An antibody Fv against a BolA family transcriptional regulator

The binder covered a surface of the BolA family transcriptional regulator where β-strands ran between an acidic loop and neighbouring helices. This surface mixed charged side chains with nonpolar patches and backbone groups free to form hydrogen bonds. All structures and binding effects described here were computed predictions, and none was measured.

Target sequence: MAMAATDIERLIKEAFPDAVVVIEDLAGDGDHYSARVTSQAFAGKSRVQQHQMVYSALKGQMGGVLHALALETSLPK

Starting Fv: VH: EVQLQESGPGLVKPGGSLSLSCAASGFTFTNFLMSWVRQTPERGLEWVAYIEERGKKSYAPSTVKGRFTVSRDNAKNTLYLQMNSLTSEDTAVYYCAAVDLGTFIGFEYWGQGTLVTVSS VL: DIQMTQSPASLSASVGDRVTITCRASENIDYRLAWYQQKPGKSPKLLVYNIDRLEEGVPSRFSGSGSGTDFSLTISSLQPEDFATYYCQHLKGFTSTFGSGTKLEIK

Folding the sequences together gives this model.
Amino acid sequence: MAMAATDIERLIKEAFPDAVVVIEDLAGDGDHYSARVTSQAFAGKSRVQQHQMVYSALKGQMGGVLHALALETSLPK
Amino acid sequence: EVQLQESGPGLVKPGGSLSLSCAASGFTFTNFLMSWVRQTPERGLEWVAYIEERGKKSYAPSTVKGRFTVSRDNAKNTLYLQMNSLTSEDTAVYYCAAVDLGTFIGFEYWGQGTLVTVSS
Amino acid sequence: DIQMTQSPASLSASVGDRVTITCRASENIDYRLAWYQQKPGKSPKLLVYNIDRLEEGVPSRFSGSGSGTDFSLTISSLQPEDFATYYCQHLKGFTSTFGSGTKLEIK
Repeated sequence: MAMAATDIERLIKEAFPDAVVVIEDLAGDGDHYSARVTSQAFAGKSRVQQHQMVYSALKGQMGGVLHALALETSLPK
Repeated sequence: EVQLQESGPGLVKPGGSLSLSCAASGFTFTNFLMSWVRQTPERGLEWVAYIEERGKKSYAPSTVKGRFTVSRDNAKNTLYLQMNSLTSEDTAVYYCAAVDLGTFIGFEYWGQGTLVTVSS
Repeated sequence: DIQMTQSPASLSASVGDRVTITCRASENIDYRLAWYQQKPGKSPKLLVYNIDRLEEGVPSRFSGSGSGTDFSLTISSLQPEDFATYYCQHLKGFTSTFGSGTKLEIK
């Protein structure tokens, strides 16, 4: 993976300024990550659409991240 | 339509070896963490191994220590399990299972299972 | 090695009953907790993931709860088709352990 967890979080927050982002290194290998992303931007969107929105936020900065980043998306309380 | 199909059942004597395969279709194979899970009525479900898209492996430590090798052929969309030095404790139904690396929520897809019997 | 302790091992209940199955991890597994249903002769089916999120197509009478080390699966109004064995599972890291299972029998 070309980017650190902090870089992934930064790009997501740039696209969704209200987002709460929690990143996990799934295998302890610095190579497979999970991101839990909470944002009002997801209102009215399907899970697939929400994931596509997050992946799009990363597309211009990271090659190959899509199959190394697991997503869980949700609305704020 | 997602399908996972394990190789046919096997009968082997204690101390013997057996190789299992699982053919996958209906999804992009390299987007999935592939796994073997086995089951007996007495012990229930028992995770055996994971293998990630680039071949890094993880094994259940106490059950398969050094006797089992998981592998995958991404060109053939196939998962493998090589089992050596088998004992009666290894008699079980073996499932092929998959975790989507894009969600990582659990085993969403399962094969039908294949029976491995280790008996004298 | 993380142990998953399920309780009870078996349970009998009537249609319409509320039932709760519990699962305890030997150490904190964060939110990486899943529940599976398995009917006789079938492969397991994912019901609940990340503690409390229902998999697509799972009836709303199923719910998950808990945190840290203590987790529960609840069926609010038991139906005849809910006769099955239920397993919890942790997915912390690229390792996993299943609970021993709970066999739910319908009276």

Residues are numbered sequentially along each chain, with those of the binder marked VH or VL. In the starting model, VH CDR2 faced target Asp29, Asp31 and His32, while VH CDR3 paired its backbone with that of target Ala70 and Leu71. The VL loops reached target Glu24, Leu26, Arg36 and Glu72. Each variant was made from the parent sequence, meaning the best design up to that point.

1. The first variant had glutamate in place of both VH Asn31 and VH Arg54, methionine in place of VH Leu101, and serine in place of VL Asn50. On the target, these residues had respectively grazed His67, formed a salt bridge with Asp31, paired with the Ala70 backbone and hydrogen-bonded to Glu72. Placed in the parent sequence, the swaps shifted predicted binding unfavorably and were dropped. No reliable pose emerged. Reversing a charge beside target Asp31 was a plausible cost, though not an isolated one.

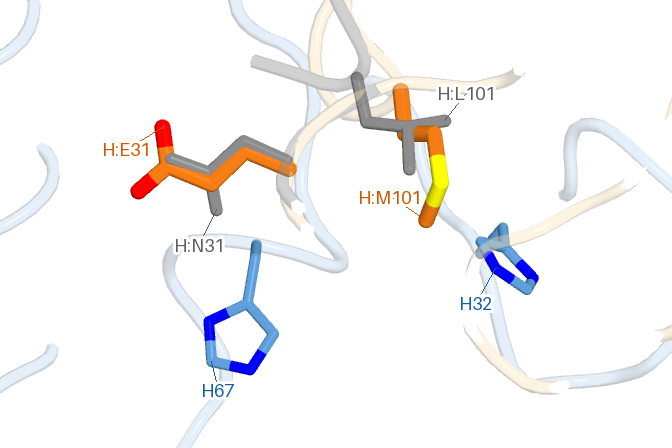
Methionine in place of VH Leu101 and glutamate in place of VH Asn31, overlaid on the parent pose, with old side chains gray, new ones orange, and target His32 and His67 blue. Here and below, any dashes link polar atoms that lie close in one sampled model; the text follows the consensus of the predictions, so the two can differ.

2. Isoleucine went in place of VH Lys56 and VH Leu101, and tyrosine in place of VH Gly102 and VL Phe94. On the target, the lysine had paired with Asp29, the leucine with Ala70 and the glycine with Tyr55 and Leu71, while the phenylalanine lay against Leu26, Ala27 and His32. Introducing the swaps brought a decline in predicted binding, and the parent sequence stood. The pose was uncertain, so a lost salt bridge could not be distinguished from poor steric fit.

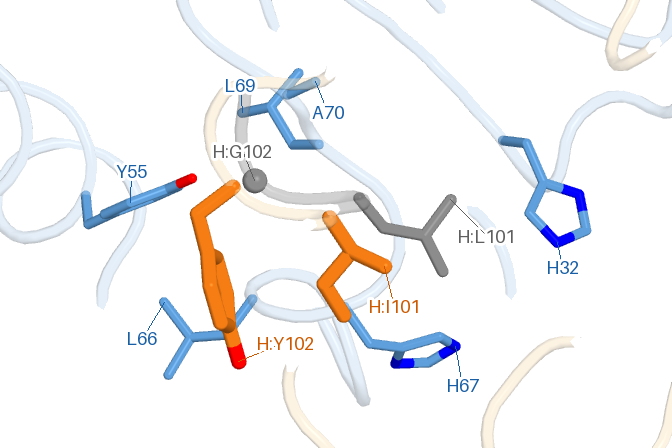
Tyrosine in place of VH Gly102 and isoleucine in place of VH Leu101, with target His32, Tyr55, His67 and Ala70.

3. Alanine in place of VH Thr103 accompanied leucine in place of VL Phe94. The threonine had only brushed target His51, Ala70 and Leu71, whereas the phenylalanine rested on target Leu26, Ala27 and His32. Carrying both swaps, the binder was impaired in predicted binding relative to the parent sequence, and neither was kept. It could not be positioned with confidence. Leucine may have filled the ring's space poorly, although the alanine could also have contributed.

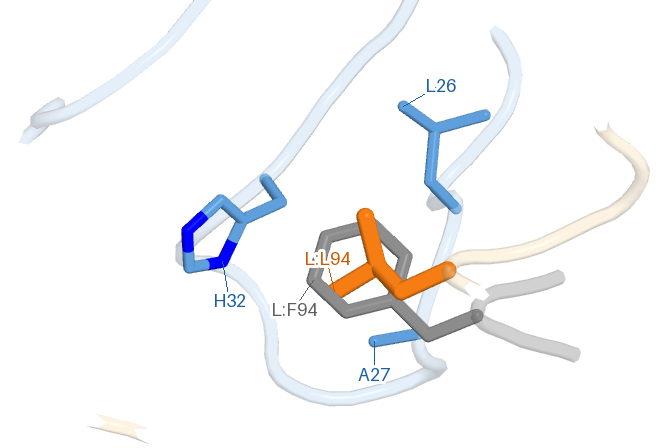
Leucine in place of VL Phe94, with target Leu26, Ala27 and His32.

4. Glutamine was put in place of VL Leu91, a CDR3 residue without a persistent target contact. The swap left predicted binding about where it was, and the parent sequence was retained. Glutamine likewise found no steady partner, which probably explained the indifference. Elsewhere, VL Asp30 came near the like charge of target Glu24.

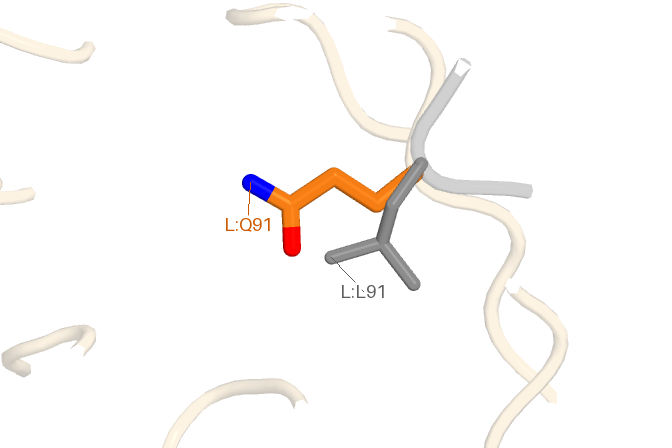
Glutamine in place of VL Leu91, with no target residue near enough to show.

5. This variant had glutamine in place of VH Glu53 and asparagine in place of VL Tyr31. The glutamate had touched and hydrogen-bonded to target His32; the tyrosine had bonded to target Glu24 and leaned on Arg36. The result was a decline in computed binding, and both swaps were discarded. No dependable pose was available. Asparagine may have been too short to replace the tyrosine's contacts, or target His32 may have preferred a charged partner.

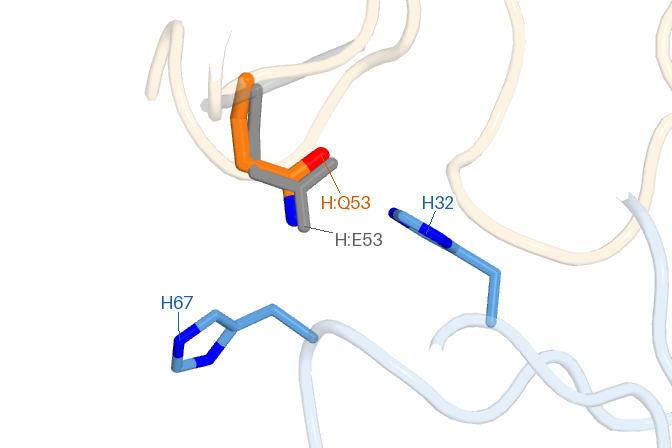
Glutamine in place of VH Glu53, overlaid on the parent pose, with target His32 and His67.

6. Asparagine went in place of VL Arg53, which had formed a salt bridge from CDR2 to target Glu72. With this swap alone, the binder was predicted to bind less well than the parent sequence, so arginine stayed. The new contacts could not be assigned, but a short, neutral amide presumably left that carboxylate with less compensating charge.

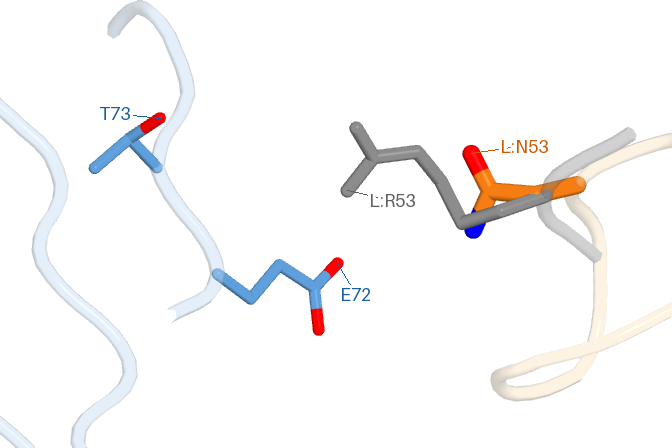
Asparagine in place of VL Arg53, with target Glu72 and Thr73.

7. Arginine was put in place of both VH Thr103, which had lightly touched target His51, Ala70 and Leu71, and VL Tyr31, which had engaged target Glu24 and Arg36. Together the swaps shifted predicted binding favorably, and the variant became the parent sequence. VL Arg31 formed a salt bridge with target Glu72 but lay near target Arg36, and VH Arg103 approached target Arg47. VH Glu53 and VL Asp30 also neared like charges. The new bridge may have outweighed these repulsions, though neither swap could be credited alone.

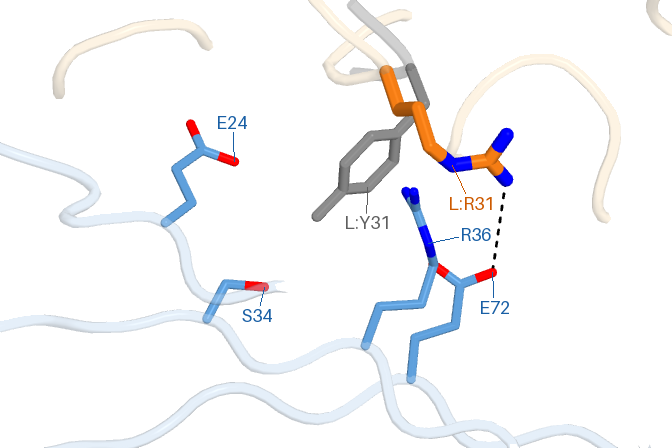
Arginine in place of VL Tyr31, with target Glu24, Ser34, Arg36 and Glu72.

8. Arginine went in place of VH Lys57, a CDR2 residue with no stable hold on the target. Introducing it gave an improvement in predicted binding, and it was carried forward. The arginine made no lasting contact either. VH Glu52 was no longer close to target Asp31, which might have eased repulsion, but direct contacts did not explain the gain.

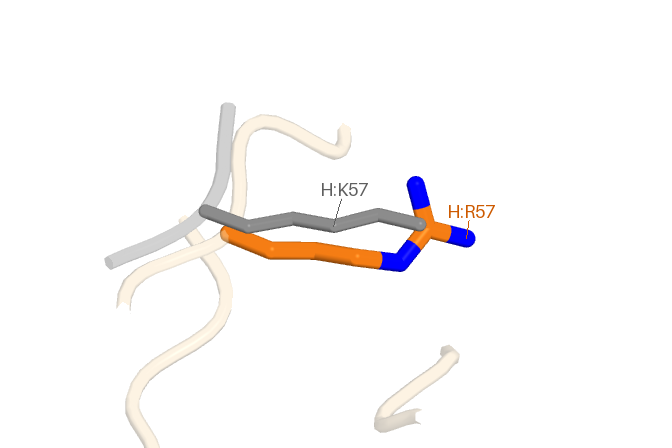
Arginine in place of VH Lys57, with no target residue near enough to show.

9. Aspartate in place of VH Arg103 was combined with glutamine in place of VL Arg31. The former arginine had lain against target Arg47; the latter had touched target Arg36 and bridged to Glu72. Carrying these swaps, the binder was severely impaired in predicted binding, and the parent sequence stood. No trustworthy pose was obtained. Losing the bridge was one possible cause, and offering an opposite charge to target Arg47 evidently did not rescue the pair.

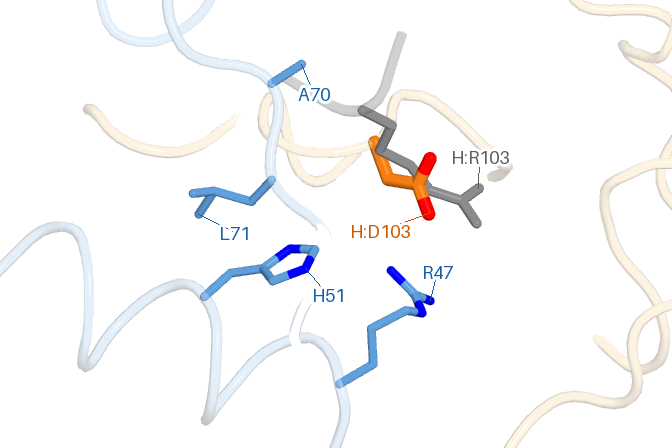
Aspartate in place of VH Arg103, with target Arg47, His51, Ala70 and Leu71.

10. This variant had aspartate in place of VH Glu52, arginine in place of VH Gly102, tyrosine in place of VH Phe104, and histidine in place of VL Asn50. On the target, the old residues had respectively sat near Asp29, paired with the Leu71 backbone, covered Leu26 and hydrogen-bonded to Glu72. The set shifted modelled binding favorably and entered the parent sequence. Those contacts all persisted. VH Arg102 additionally lay along target Leu66 and His67 and bonded to the Leu66 backbone, while VH Asp52 touched target His32. VL His50 and VL Arg53 settled against target Glu72, the arginine also bonding to the target Thr73 backbone. Broader contact probably helped, but each swap's share was unknown.

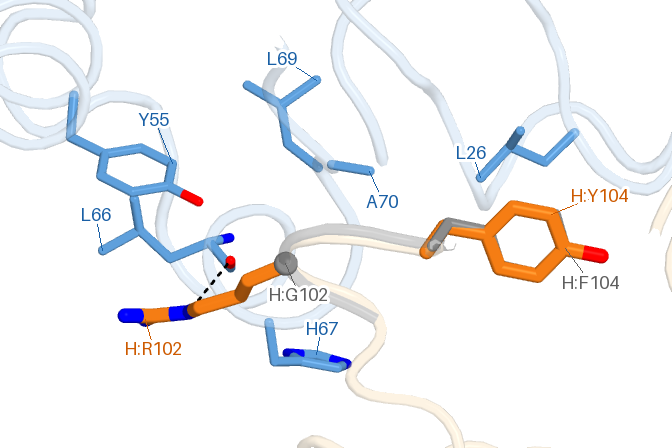
Arginine in place of VH Gly102 and tyrosine in place of VH Phe104, with target Leu26, Tyr55, Leu66 and His67.

11. Tryptophan went in place of VL Arg31, the neighbour of target Arg36 and salt-bridge partner of target Glu72. What followed was a decline in predicted binding, and the swap was dropped. The indole rested on target Arg36 but made no bond to Glu72, and a backbone hydrogen bond between VL Gly93 and target Leu26 was among the contacts lost elsewhere. Packing alone apparently could not replace the polar interaction.

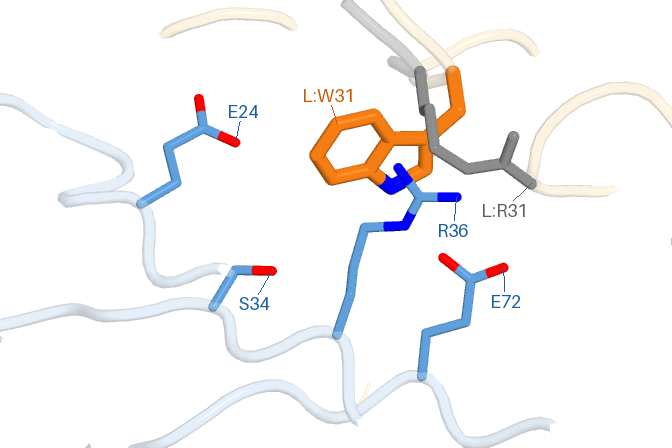
Tryptophan in place of VL Arg31, with target Glu24, Ser34, Arg36 and Glu72.

12. Tyrosine was put in place of VL Phe94, whose ring had covered target Leu26, Ala27 and His32. With the added hydroxyl, the binder was weaker in predicted binding than the parent sequence, which was retained. Tyrosine kept the first two partners but lost target His32, as did VH Asp52, and VH Leu101 lost its backbone bond to target Ala70. New polar contacts, including a salt bridge from VL Asp30 to target Arg36, did not compensate. The hydroxyl may have unsettled the fit around target His32.

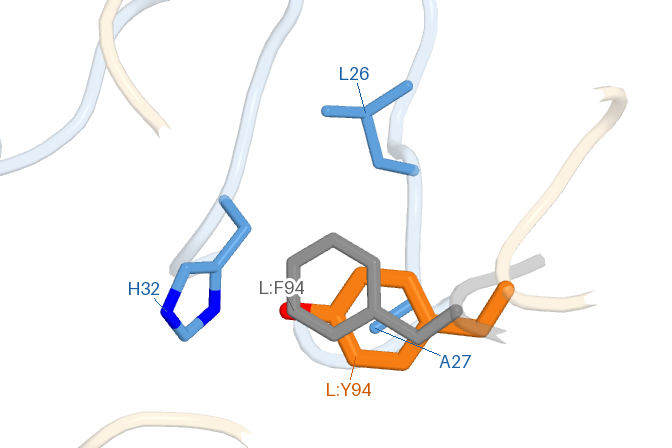
Tyrosine in place of VL Phe94, with target Leu26, Ala27 and His32.

13. Phenylalanine went in place of VH Leu101, which had touched target His32 and paired with the Ala70 backbone. In the parent sequence, the swap shifted computed binding unfavorably and was not kept. Both contacts survived, but VH Asn31 and VH Glu53 parted from target His67, and VL His50 lost its hydrogen bond to target Glu72. The bulkier side chain may have displaced its neighbours.

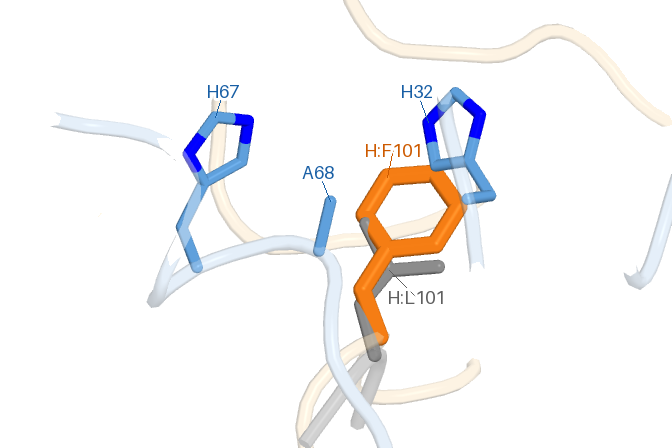
Phenylalanine in place of VH Leu101, with target His32, His67 and Ala68.

14. Glycine in place of VL Arg31 removed the side chain that had spanned target Arg36 and Glu72. Introducing it produced a decline in predicted binding, leaving the parent sequence unchanged. Glycine held no steady contact, and although the VL Asp30 backbone bonded to target Arg36, packing on target Leu66 and His67 diminished. Relief from repulsion at this position seemingly did not repay the lost salt bridge and packing.

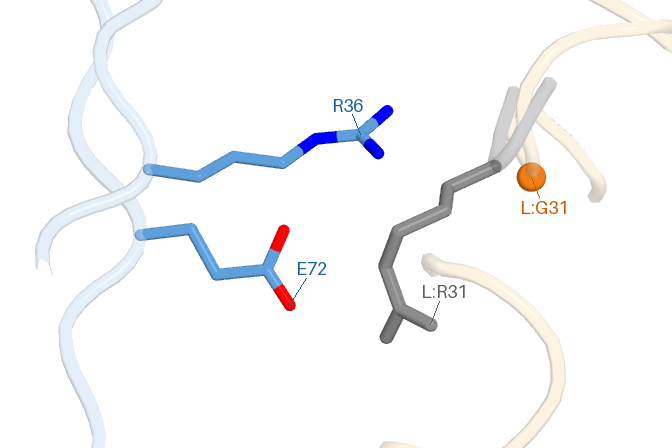
Glycine in place of VL Arg31, with target Arg36 and Glu72.

15. Histidine was put in place of VL Arg31, again replacing the side chain that had touched target Arg36 and bridged to Glu72. Carrying it, the binder was improved in predicted binding over the parent sequence, and the swap was kept. Histidine lay against both target residues and hydrogen-bonded to Glu72. VL Arg32 gained a salt bridge to that carboxylate, while VL Arg53 lost its bridge and VL His50 its hydrogen bond. A largely neutral imidazole probably preserved polar recognition without repelling target Arg36.

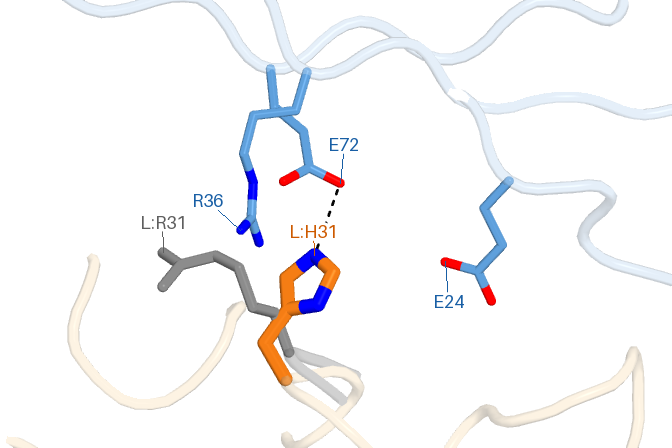
Histidine in place of VL Arg31, with target Glu24, Arg36 and Glu72.

Variant 15 was the best design overall: VH: EVQLQESGPGLVKPGGSLSLSCAASGFTFTNFLMSWVRQTPERGLEWVAYIDERGKRSYAPSTVKGRFTVSRDNAKNTLYLQMNSLTSEDTAVYYCAAVDLRRYIGFEYWGQGTLVTVSS VL: DIQMTQSPASLSASVGDRVTITCRASENIDHRLAWYQQKPGKSPKLLVYHIDRLEEGVPSRFSGSGSGTDFSLTISSLQPEDFATYYCQHLKGFTSTFGSGTKLEIK

It carried VH Asp52, Arg57, Arg102, Arg103 and Tyr104, together with VL His31 and His50. Its predicted binding was far better than that of the starting Fv, and its interface was modelled with confidence.

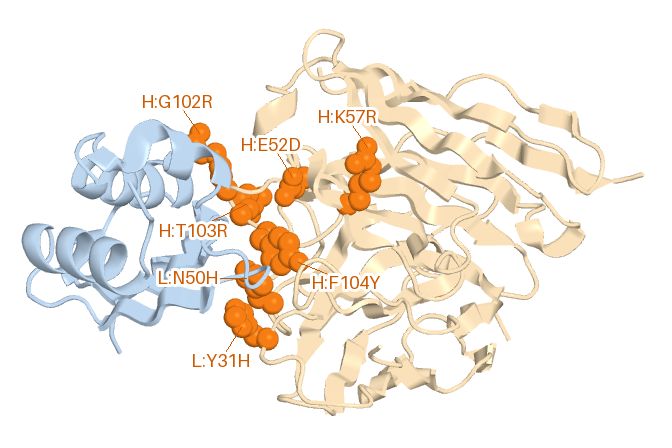
The whole final complex, with the target pale blue, the binder pale orange and side chains that differ from the start as orange spheres.

The predictions favored a binder whose VH residues 101 and 102 paired their backbones with target Ala70 and Leu71. Leucine was preferred to phenylalanine at VH 101, and arginine at VH 102 reached target Tyr55, Leu66 and His67. That arginine arrived in combination, as did VH Asp52, Arg103 and Tyr104 and VL His50, so their individual value remained open. VH Arg57 was favored on its own, without an evident contact.

Around target Leu26 and His32, the favored design used aromatic rings at VH 104 and VL 94, the latter without a hydroxyl, while VH Glu53 bonded to target His32 and VH Arg54 paired with target Asp31. Target Glu24 and Glu72 were best served by cations and hydrogen-bond donors, notably VL Arg32 and a histidine at VL 31. The predictions argued against tryptophan or glycine at VL 31, against asparagine at VL 53, and against judging a swap solely by the nearest target charge.